Target, flagellar biosynthesis repressor FlbT from Acetobacteraceae (possibly one domain of it): MAGLGIRLDANDRMIINGAGIHFLTSAQIRLTNQARFLFGRQLLPPEQANTPARRIYYALQTAYVGTSEERTSALSEARYYIEIFSKETTSETARELLSSALASAEQEDLYTALKLARRIIRHEDAVLGAAKKDLGV
Binder, the starting nanobody: QVKLEESGGGLVQAGRSLRLSCAASEHLFNLPLMGWFRQAPGKERESVAVIDAGESSISYADSVKGRFTISRDNAKKTLYLQMNSLKPEDTAVYYCAAYNVIKGSKFSWGQGTQVTVSS

Backbone model:
Amino acid sequence: MAGLGIRLDANDRMIINGAGIHFLTSAQIRLTNQARFLFGRQLLPPEQANTPARRIYYALQTAYVGTSEERTSALSEARYYIEIFSKETTSETARELLSSALASAEQEDLYTALKLARRIIRHEDAVLGAAKKDLGV
Amino acid sequence: QVKLEESGGGLVQAGRSLRLSCAASEHLFNLPLMGWFRQAPGKERESVAVIDAGESSISYADSVKGRFTISRDNAKKTLYLQMNSLKPEDTAVYYCAAYNVIKGSKFSWGQGTQVTVSS
């Protein structure tokens, strides 16, 4: 993938090949060759990996943009969390999404796996939101 | 096994205080919503206090606001309910609960601890 321009706002963060970058001011950058990266709202901070679906996302994120040394362990963590979620859920739709996310990750299509995990996060947040409304939180 | 274990219940005079503790397995303590519920004889189980994992949102039943405080100790994986100014109406079995978002709408429950408030 040649010549990708990215605009970053002040205080945005990016991870590229395991390197964390914090933009103190706005910037325009151009990636001149292929890289695995995530930036801005695509990044889940580690302290926010505090729900079952977010743990899956964070493991897949680490596999995608982490160092090559981290990748095998991160994929093993993602498989572990996906298997727990799939075994416990009563939702066939969630099970299908999780199966697809794992299959994509194992085929090294980690960006697709991340998009599928975000759909699971949205479902999880909807369920939590309804529960919080019923409980007054 | 995976458990929530309540302790700290007992018989207490009205106006006094108790602190309930709920020891949770790591799996349950890491769920996003936890809380305390109670069930008095002949009544349905009702929520008392609920806290989310971010601790930015806490809900109390109107009947306990200002008297009860929910809190978490992350190092001990323990959920607390500080119950002050107890009234006979607070007499119930108190349950620790964790909301199992994976299953869609089910709480995991402890076995409960009896709190009895005498006049």

Every structure and every outcome reported here was computed; none was measured in a laboratory. Residues are numbered sequentially along each chain as shown, not by an antibody numbering scheme.

The modelled site on the target combined a stretch around Asn50 to Arg55, a patch from Phe85 to Thr90, and the C-terminal segment from Glu124 to Val137. It was largely greasy, with charge at Arg55, Glu88, Lys132 and Asp134. In the starting design, Leu31, Pro32 and Leu33 of CDR1 packed on Pro52, Thr51, Leu128 and Lys132. In CDR2, Asp52 formed a salt bridge with Lys132, and the Ser59 side chain hydrogen-bonded to the backbone of Leu135. CDR3 supplied Tyr99, Val101, Ile102, Lys103 and Phe107, which covered ground from Pro52 and Glu88 to Leu135.

### Candidate 1: I58V/V101R

Ile58, in CDR2, made only slight contact with the target's Val137. Val101, in CDR3, packed on Pro52, Glu124, Val127 and Leu128. With both replacements the candidate scored far below the starting design, which stayed the reference. Neither new side chain had a reliable modelled position. Arginine is long and charged, so it probably suited the mostly nonpolar surroundings of Val101 poorly, though the pair was not separated.

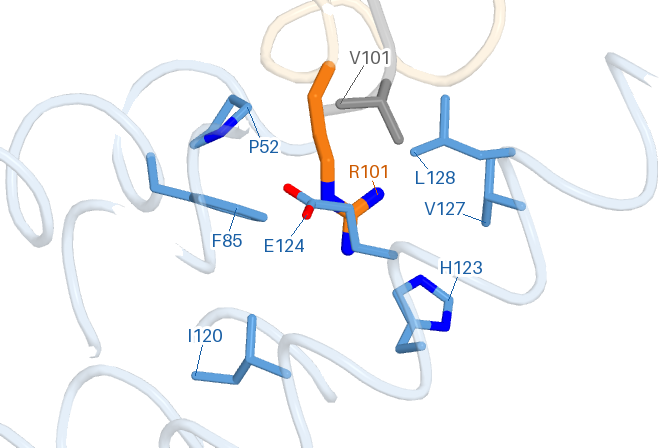
V101R laid onto the earlier design's pose, with the old side chain in gray, the new one in orange and target residues including Pro52, Glu124, Val127 and Leu128 in blue. Dashes in these pictures mark polar contacts in a single prediction; only those that persist from model to model count as bonds in the text.

### Candidate 2: D52H

Asp52, in CDR2, formed a salt bridge with the target's Lys132. Its replacement by histidine was disfavored by the calculation, and aspartate was kept. His52 still packed on Lys132, but the salt bridge was gone, as were Val50's packing on Leu135 and Ser59's hydrogen bond to that residue's backbone. Histidine carries no negative charge to pair with lysine, a likely contributor to the loss.

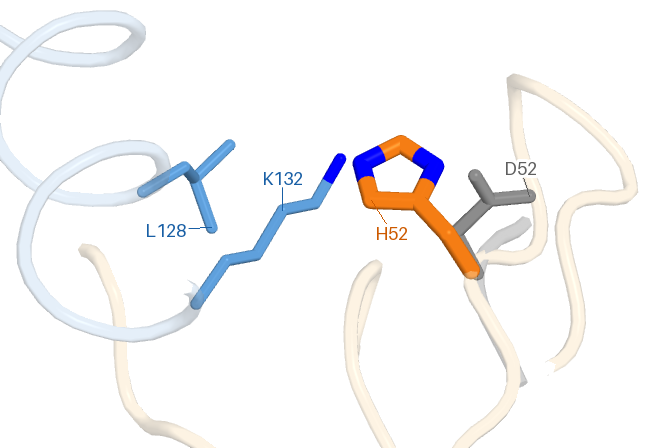
D52H beside the target's Leu128 and Lys132.

### Candidate 3: G104V

Gly104, in CDR3, only grazed the target's Val127. The candidate with valine here was inferior by the score, so glycine remained. The model gave no dependable placement for Val104, and the contacts therefore do not explain the result. One possibility is that the added bulk was hard to accommodate.

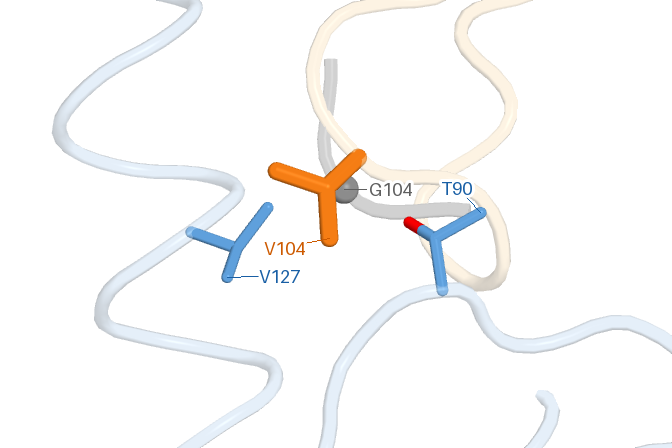
G104V near the target's Thr90 and Val127.

### Candidate 4: P32T/L33Q

These neighbors in CDR1 both touched the target: Pro32 packed on Thr51 and Leu128, and Leu33 on Leu128 and Lys132. The modelled interface deteriorated greatly when they were replaced together, and the best design so far did not change. Neither new residue was placed with confidence. Both replacements put polar side chains against a partly greasy surface, which may have weakened the predicted packing; the share of each is unknown.

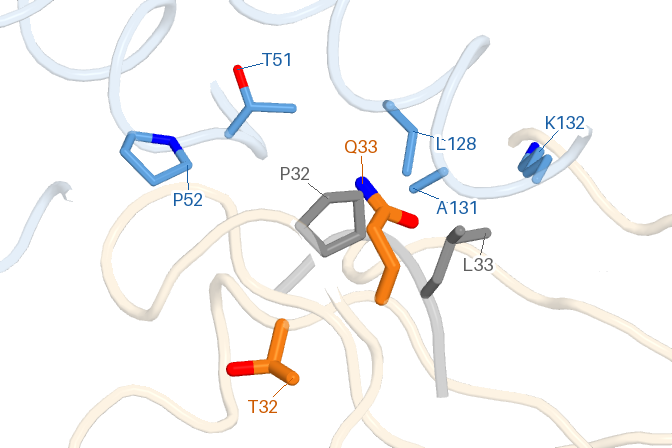
P32T and L33Q facing target residues including Thr51, Leu128 and Lys132.

### Candidate 5: S59T/V101Y

Ser59, in CDR2, hydrogen-bonded through its side chain to the backbone of the target's Leu135. Val101 again held its place against Pro52, Glu124, Val127 and Leu128. The double replacement scored below the best design so far and was dropped. No trustworthy contacts were available for Thr59 or Tyr101. Tyrosine is much larger than valine and may have been too big for the space at 101, but S59T could also have contributed.

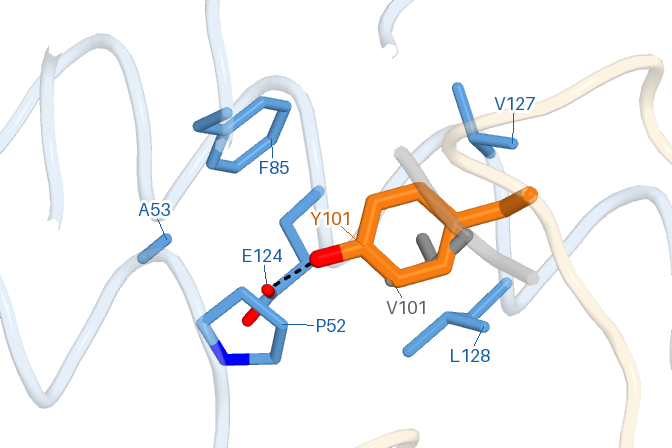
V101Y among target residues including Pro52, Glu124, Val127 and Leu128.

### Candidate 6: G54V/Y99F

Gly54, in CDR2, had no steady contact with the target. Tyr99, in CDR3, packed on Val127, Leu128 and Ala131. Replacing both gave a candidate superior by the score, and it became the best design so far. Val54 now packed on Asn50, while Phe99 kept all of Tyr99's contacts; Leu33 lost its packing on Leu128. Phenylalanine keeps the aromatic ring without the polar hydroxyl, which plausibly suited this nonpolar patch. The gain cannot be divided between the two replacements.

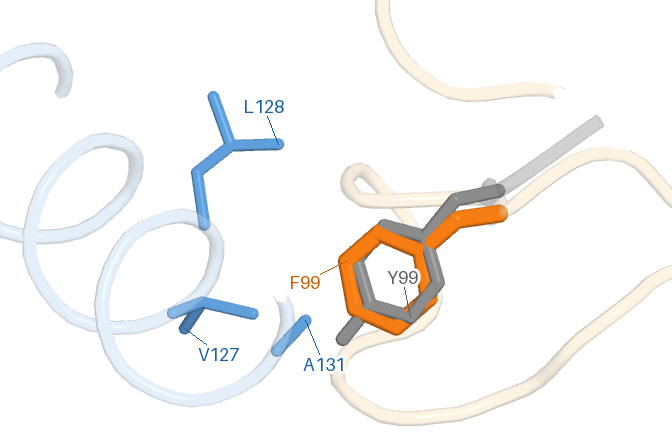
Y99F against the target's Val127, Leu128 and Ala131.

### Candidate 7: I58V/K103L

Ile58 still made only slight contact with Val137, and Lys103, in CDR3, packed on the target's Glu88. This pair of replacements was disfavored by the calculation, and neither was retained. Val58 behaved much as isoleucine had. Leu103 lightly touched Thr89, Ser91, Ala94 and His123 instead of packing on Glu88, and Ile102 lost its packing on Glu88 and Thr89. Leucine cannot offer a positive charge to Glu88, which may be part of the reason, despite new contacts made by His27, Leu33 and Lys106.

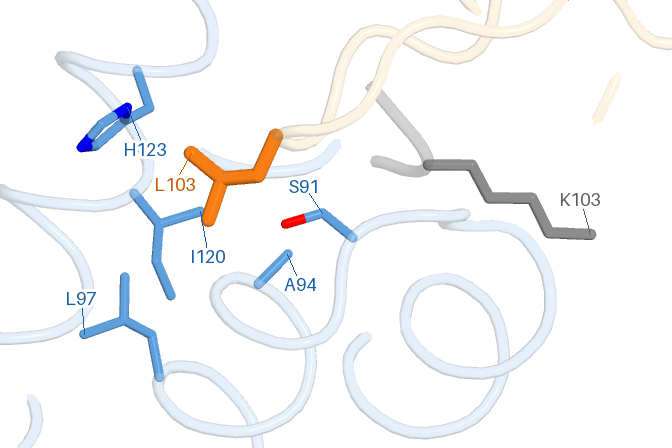
K103L, with the old binder laid onto the new pose, near target residues including Ser91, Ala94 and His123.

### Candidate 8: N30Q

Asn30, in CDR1, packed on the target's Arg55 and hydrogen-bonded to it through its own backbone. Glutamine in its place left the score essentially level, and asparagine was kept. Gln30 retained both the packing and the backbone hydrogen bond. The two side chains share the same chemistry and differ only in length, which fits the lack of change.

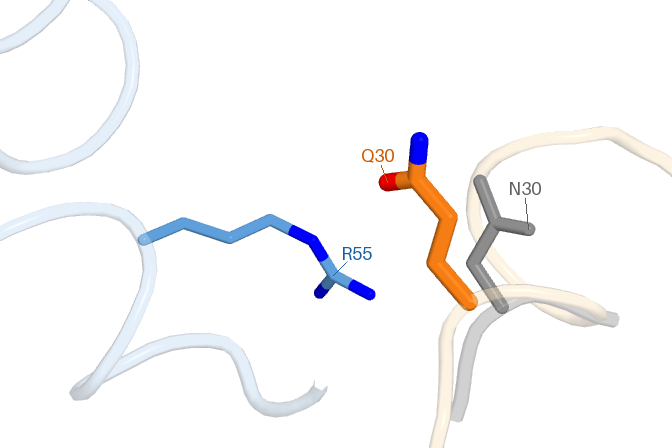
N30Q at the target's Arg55.

### Candidate 9: D52N/G104L

Asp52 packed on and formed a salt bridge with Lys132, while Gly104 barely met Val127. Together the replacements scored below the best design so far, which stood. Asn52 packed on Val137 instead, and Leu104 reached Ser91 and His123. Glu55 of the binder picked up a salt bridge with Lys132, but Lys103 lost its packing on Glu88. Asparagine is uncharged and could not preserve Asp52's ion pair, a plausible cost, though G104L may have mattered as much.

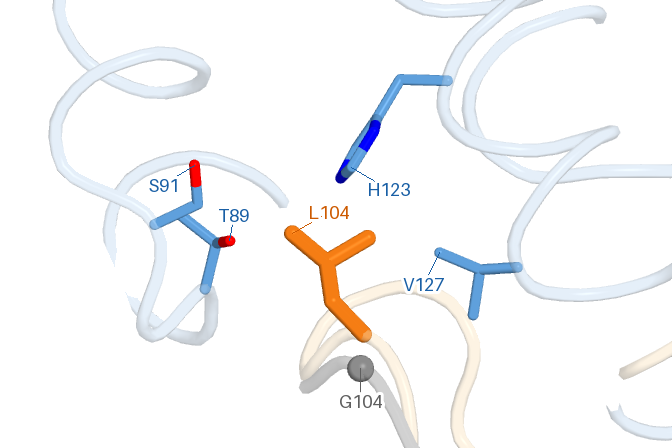
G104L near the target's Thr89, Ser91, His123 and Val127.

### Candidate 10: D52W/V54D

Both positions lie in CDR2. Asp52 held its salt bridge with Lys132, and Val54 packed on Asn50. The modelled interface deteriorated with this pair, and both original residues stayed. Trp52 packed on Leu128 and Lys132, but Asp54 hardly contacted Asn50. Leu33 lost its packing on Lys132, and Ser59 lost side-chain hydrogen bonds to the backbones of Leu135 and Gly136. Tryptophan's extra surface apparently did not make up for these losses, although the effects of the two replacements remain mixed.

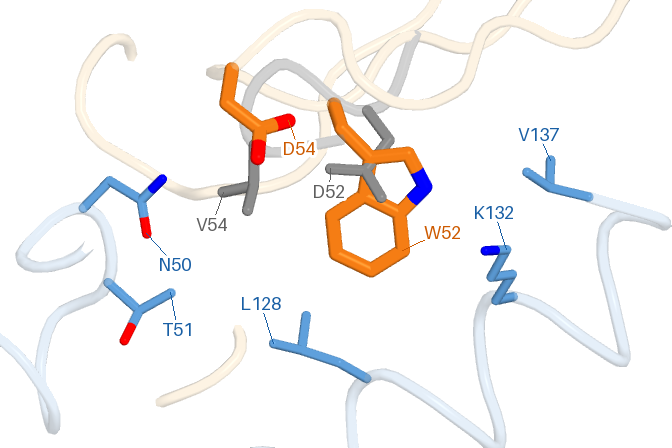
D52W and V54D near target residues including Asn50, Leu128 and Lys132.

### Candidate 11: V54Y

Val54 packed on the target's Asn50. Tyrosine there was inferior by the score, and valine was carried on. Yet Tyr54 made more contacts of its own, packing on Asn50, Thr51 and Arg54 and hydrogen-bonding to Arg54, and Glu55 gained a salt bridge with Lys132. The one listed loss was Ser59's hydrogen bond to the backbone of Leu135. The contacts do not clearly account for the outcome.

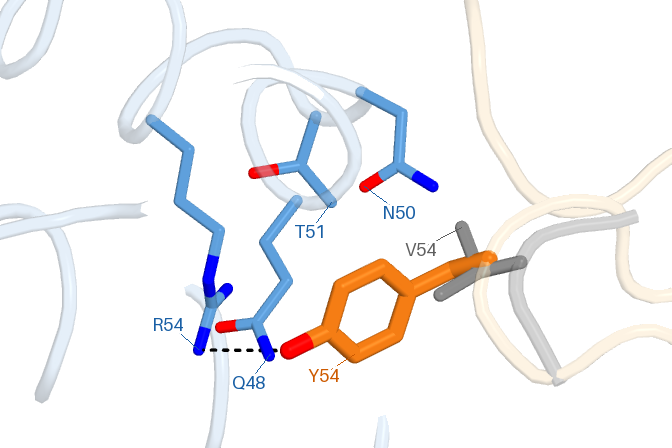
V54Y beside the target's Gln48, Asn50, Thr51 and Arg54.

### Candidate 12: D52V/K103Q

Asp52 paired with Lys132, and Lys103 packed on Glu88. Replacing both charged residues left the candidate about even with the best design so far, and it was not adopted. Val52 still packed on Lys132, without the salt bridge, and Gln103 made a backbone hydrogen bond to Thr90. Some packing by Leu31, Leu33 and Val50 disappeared, while Ala53 gained a backbone hydrogen bond to Asn50 and Val54 packed on Arg54. These gains may have offset the lost charge pairing.

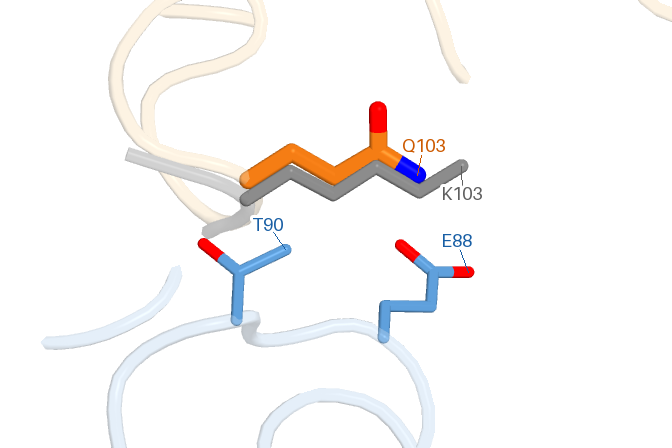
K103Q near the target's Glu88 and Thr90.

### Candidate 13: F99W/K103L

Phe99 packed on Val127, Leu128 and Ala131, and Lys103 on Glu88. This combination scored far below the best design so far, which was left intact. Neither Trp99 nor Leu103 was modelled reliably. Tryptophan is also aromatic but bulkier than phenylalanine, and may have exceeded the room available. K103L could have added to the drop.

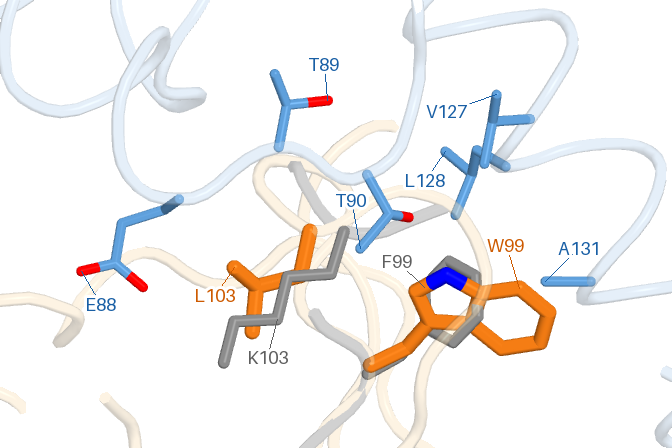
F99W and K103L among target residues including Glu88, Val127, Leu128 and Ala131.

### Candidate 14: N30Q/K103Y

Asn30 held Arg55 by packing and a backbone hydrogen bond; Lys103 packed on Glu88. The candidate carrying both replacements was disfavored by the calculation and went no further. Gln30 reproduced the earlier contacts, and Tyr103 still packed on Glu88. Leu33 gained packing on Leu128, but Val50 lost Leu135 and Val101 lost Val127. Since N30Q alone had changed nothing, K103Y is the likelier source of the decline, perhaps because tyrosine lacks lysine's positive charge.

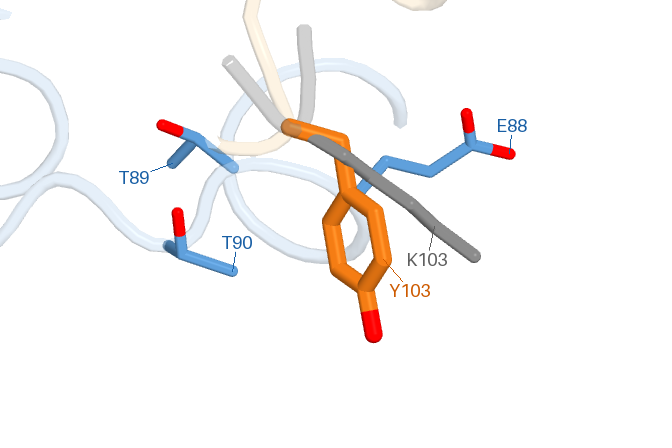
K103Y beside the target's Glu88, Thr89 and Thr90.

### Candidate 15: L31I/I102V

Leu31, in CDR1, packed on Pro52. Ile102, in CDR3, packed on Pro52, Phe85, Glu88 and Thr89, with a backbone hydrogen bond to Thr89. The modelled interface improved with both replacements, which were carried forward. Val102 kept every one of these contacts, whereas Ile31 had no steady contact. Phe29 now packed on Pro52 and Arg55, and Leu33 on Ala131, while Asn30's backbone hydrogen bond, Val50's packing on Leu135 and Val54's on Asn50 were lost. The slightly smaller valine evidently still filled its site, but the credit cannot be assigned to either replacement.

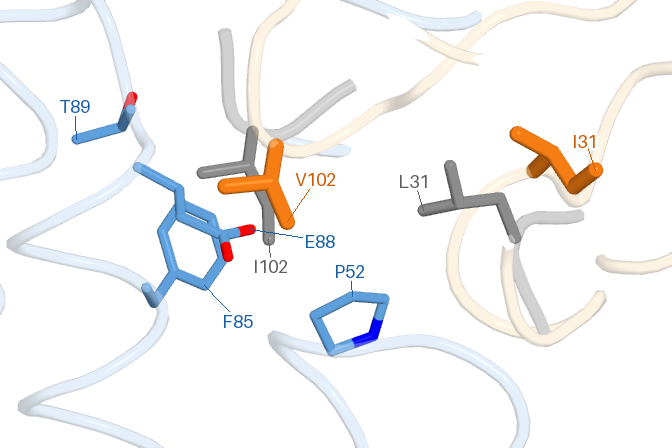
L31I and I102V near the target's Pro52, Phe85, Glu88 and Thr89.

### Candidate 16: F107P

Phe107, late in CDR3, packed on the target's Ala131 and Leu135. Proline here scored far above the best design so far and took its place. Pro107 kept both contacts and added Asp134. Elsewhere, Phe37 packed on Val137 and Phe99 on Leu128, at the cost of Pro32's packing on Thr51 and Glu55's salt bridge with Lys132. As the only replacement, F107P accounts for the gain; proline's smaller, nonpolar side chain may have allowed a closer overall fit.

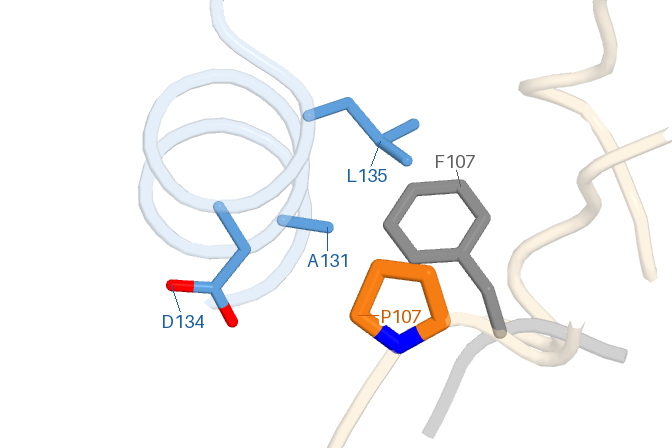
F107P against the target's Ala131, Asp134 and Leu135.

### Candidate 17: F29V

Phe29, in CDR1, packed on Asn50, Thr51, Pro52 and Arg55. Its replacement by valine was inferior by the score, so phenylalanine was retained. Val29 kept the other contacts but lost Pro52, even as Pro32 regained packing on Thr51. Valine is smaller and has no aromatic ring, so it probably covered less of this surface.

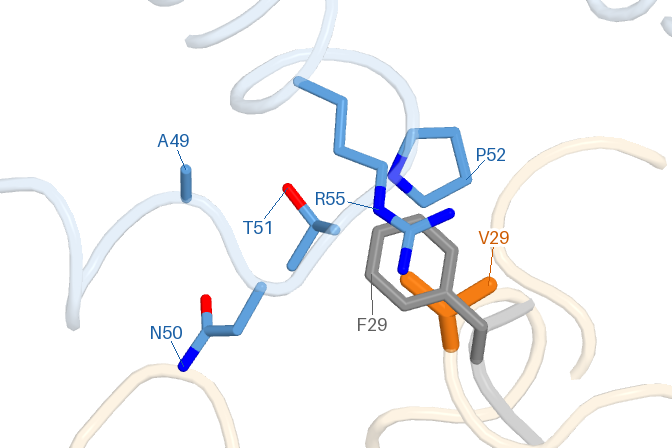
F29V near target residues including Asn50, Thr51, Pro52 and Arg55.

### The final design

The overall best was the design reached with F107P. It carried G54V, Y99F, L31I, I102V and F107P, and it scored far above the starting design: QVKLEESGGGLVQAGRSLRLSCAASEHLFNIPLMGWFRQAPGKERESVAVIDAVESSISYADSVKGRFTISRDNAKKTLYLQMNSLKPEDTAVYYCAAFNVVKGSKPSWGQGTQVTVSS

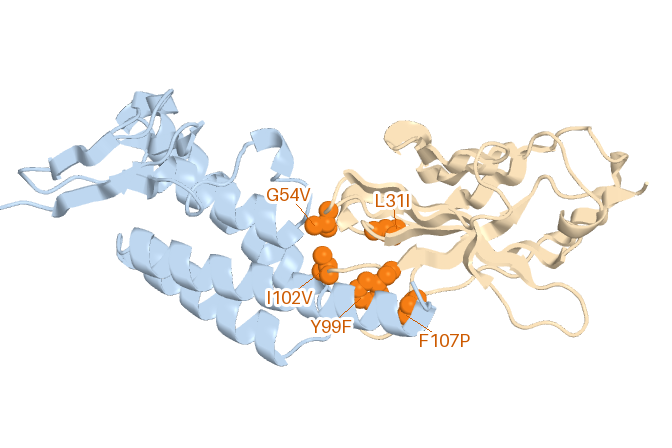
The whole final complex, with the target in pale blue, the binder in pale orange and the side chains that differ from the start as orange spheres.

### What this target wants from a binder

The predictions favor a mostly nonpolar CDR3. Phenylalanine at 99 suits the patch of Val127, Leu128 and Ala131, and valine at 101 and 102 fits around Pro52, Phe85 and Leu128. Proline at 107 has the clearest support, since it was tested alone and brought a large gain. Arginine or tyrosine at 101 and tryptophan at 99 are best avoided, though each was tried only alongside another replacement. Glycine at 104 is preferred to valine, and probably to leucine.

In CDR1, phenylalanine at 29 is favored for covering Pro52 and its neighbors. Pro32 and Leu33 should probably stay nonpolar, while position 30 accepts asparagine or glutamine equally.

In CDR2, aspartate at 52 is the safest choice opposite Lys132. The salt bridge does not look indispensable, however, because valine there, combined with K103Q, came out level. A small nonpolar valine at 54 is favored over tyrosine, and probably over aspartate. Lysine at 103, near Glu88, is a sound default: leucine and tyrosine appeared only in losing combinations, while glutamine was tolerated alongside D52V.

More contacts did not guarantee a better prediction, as V54Y showed. Whether any of these designs binds FlbT remains to be tested.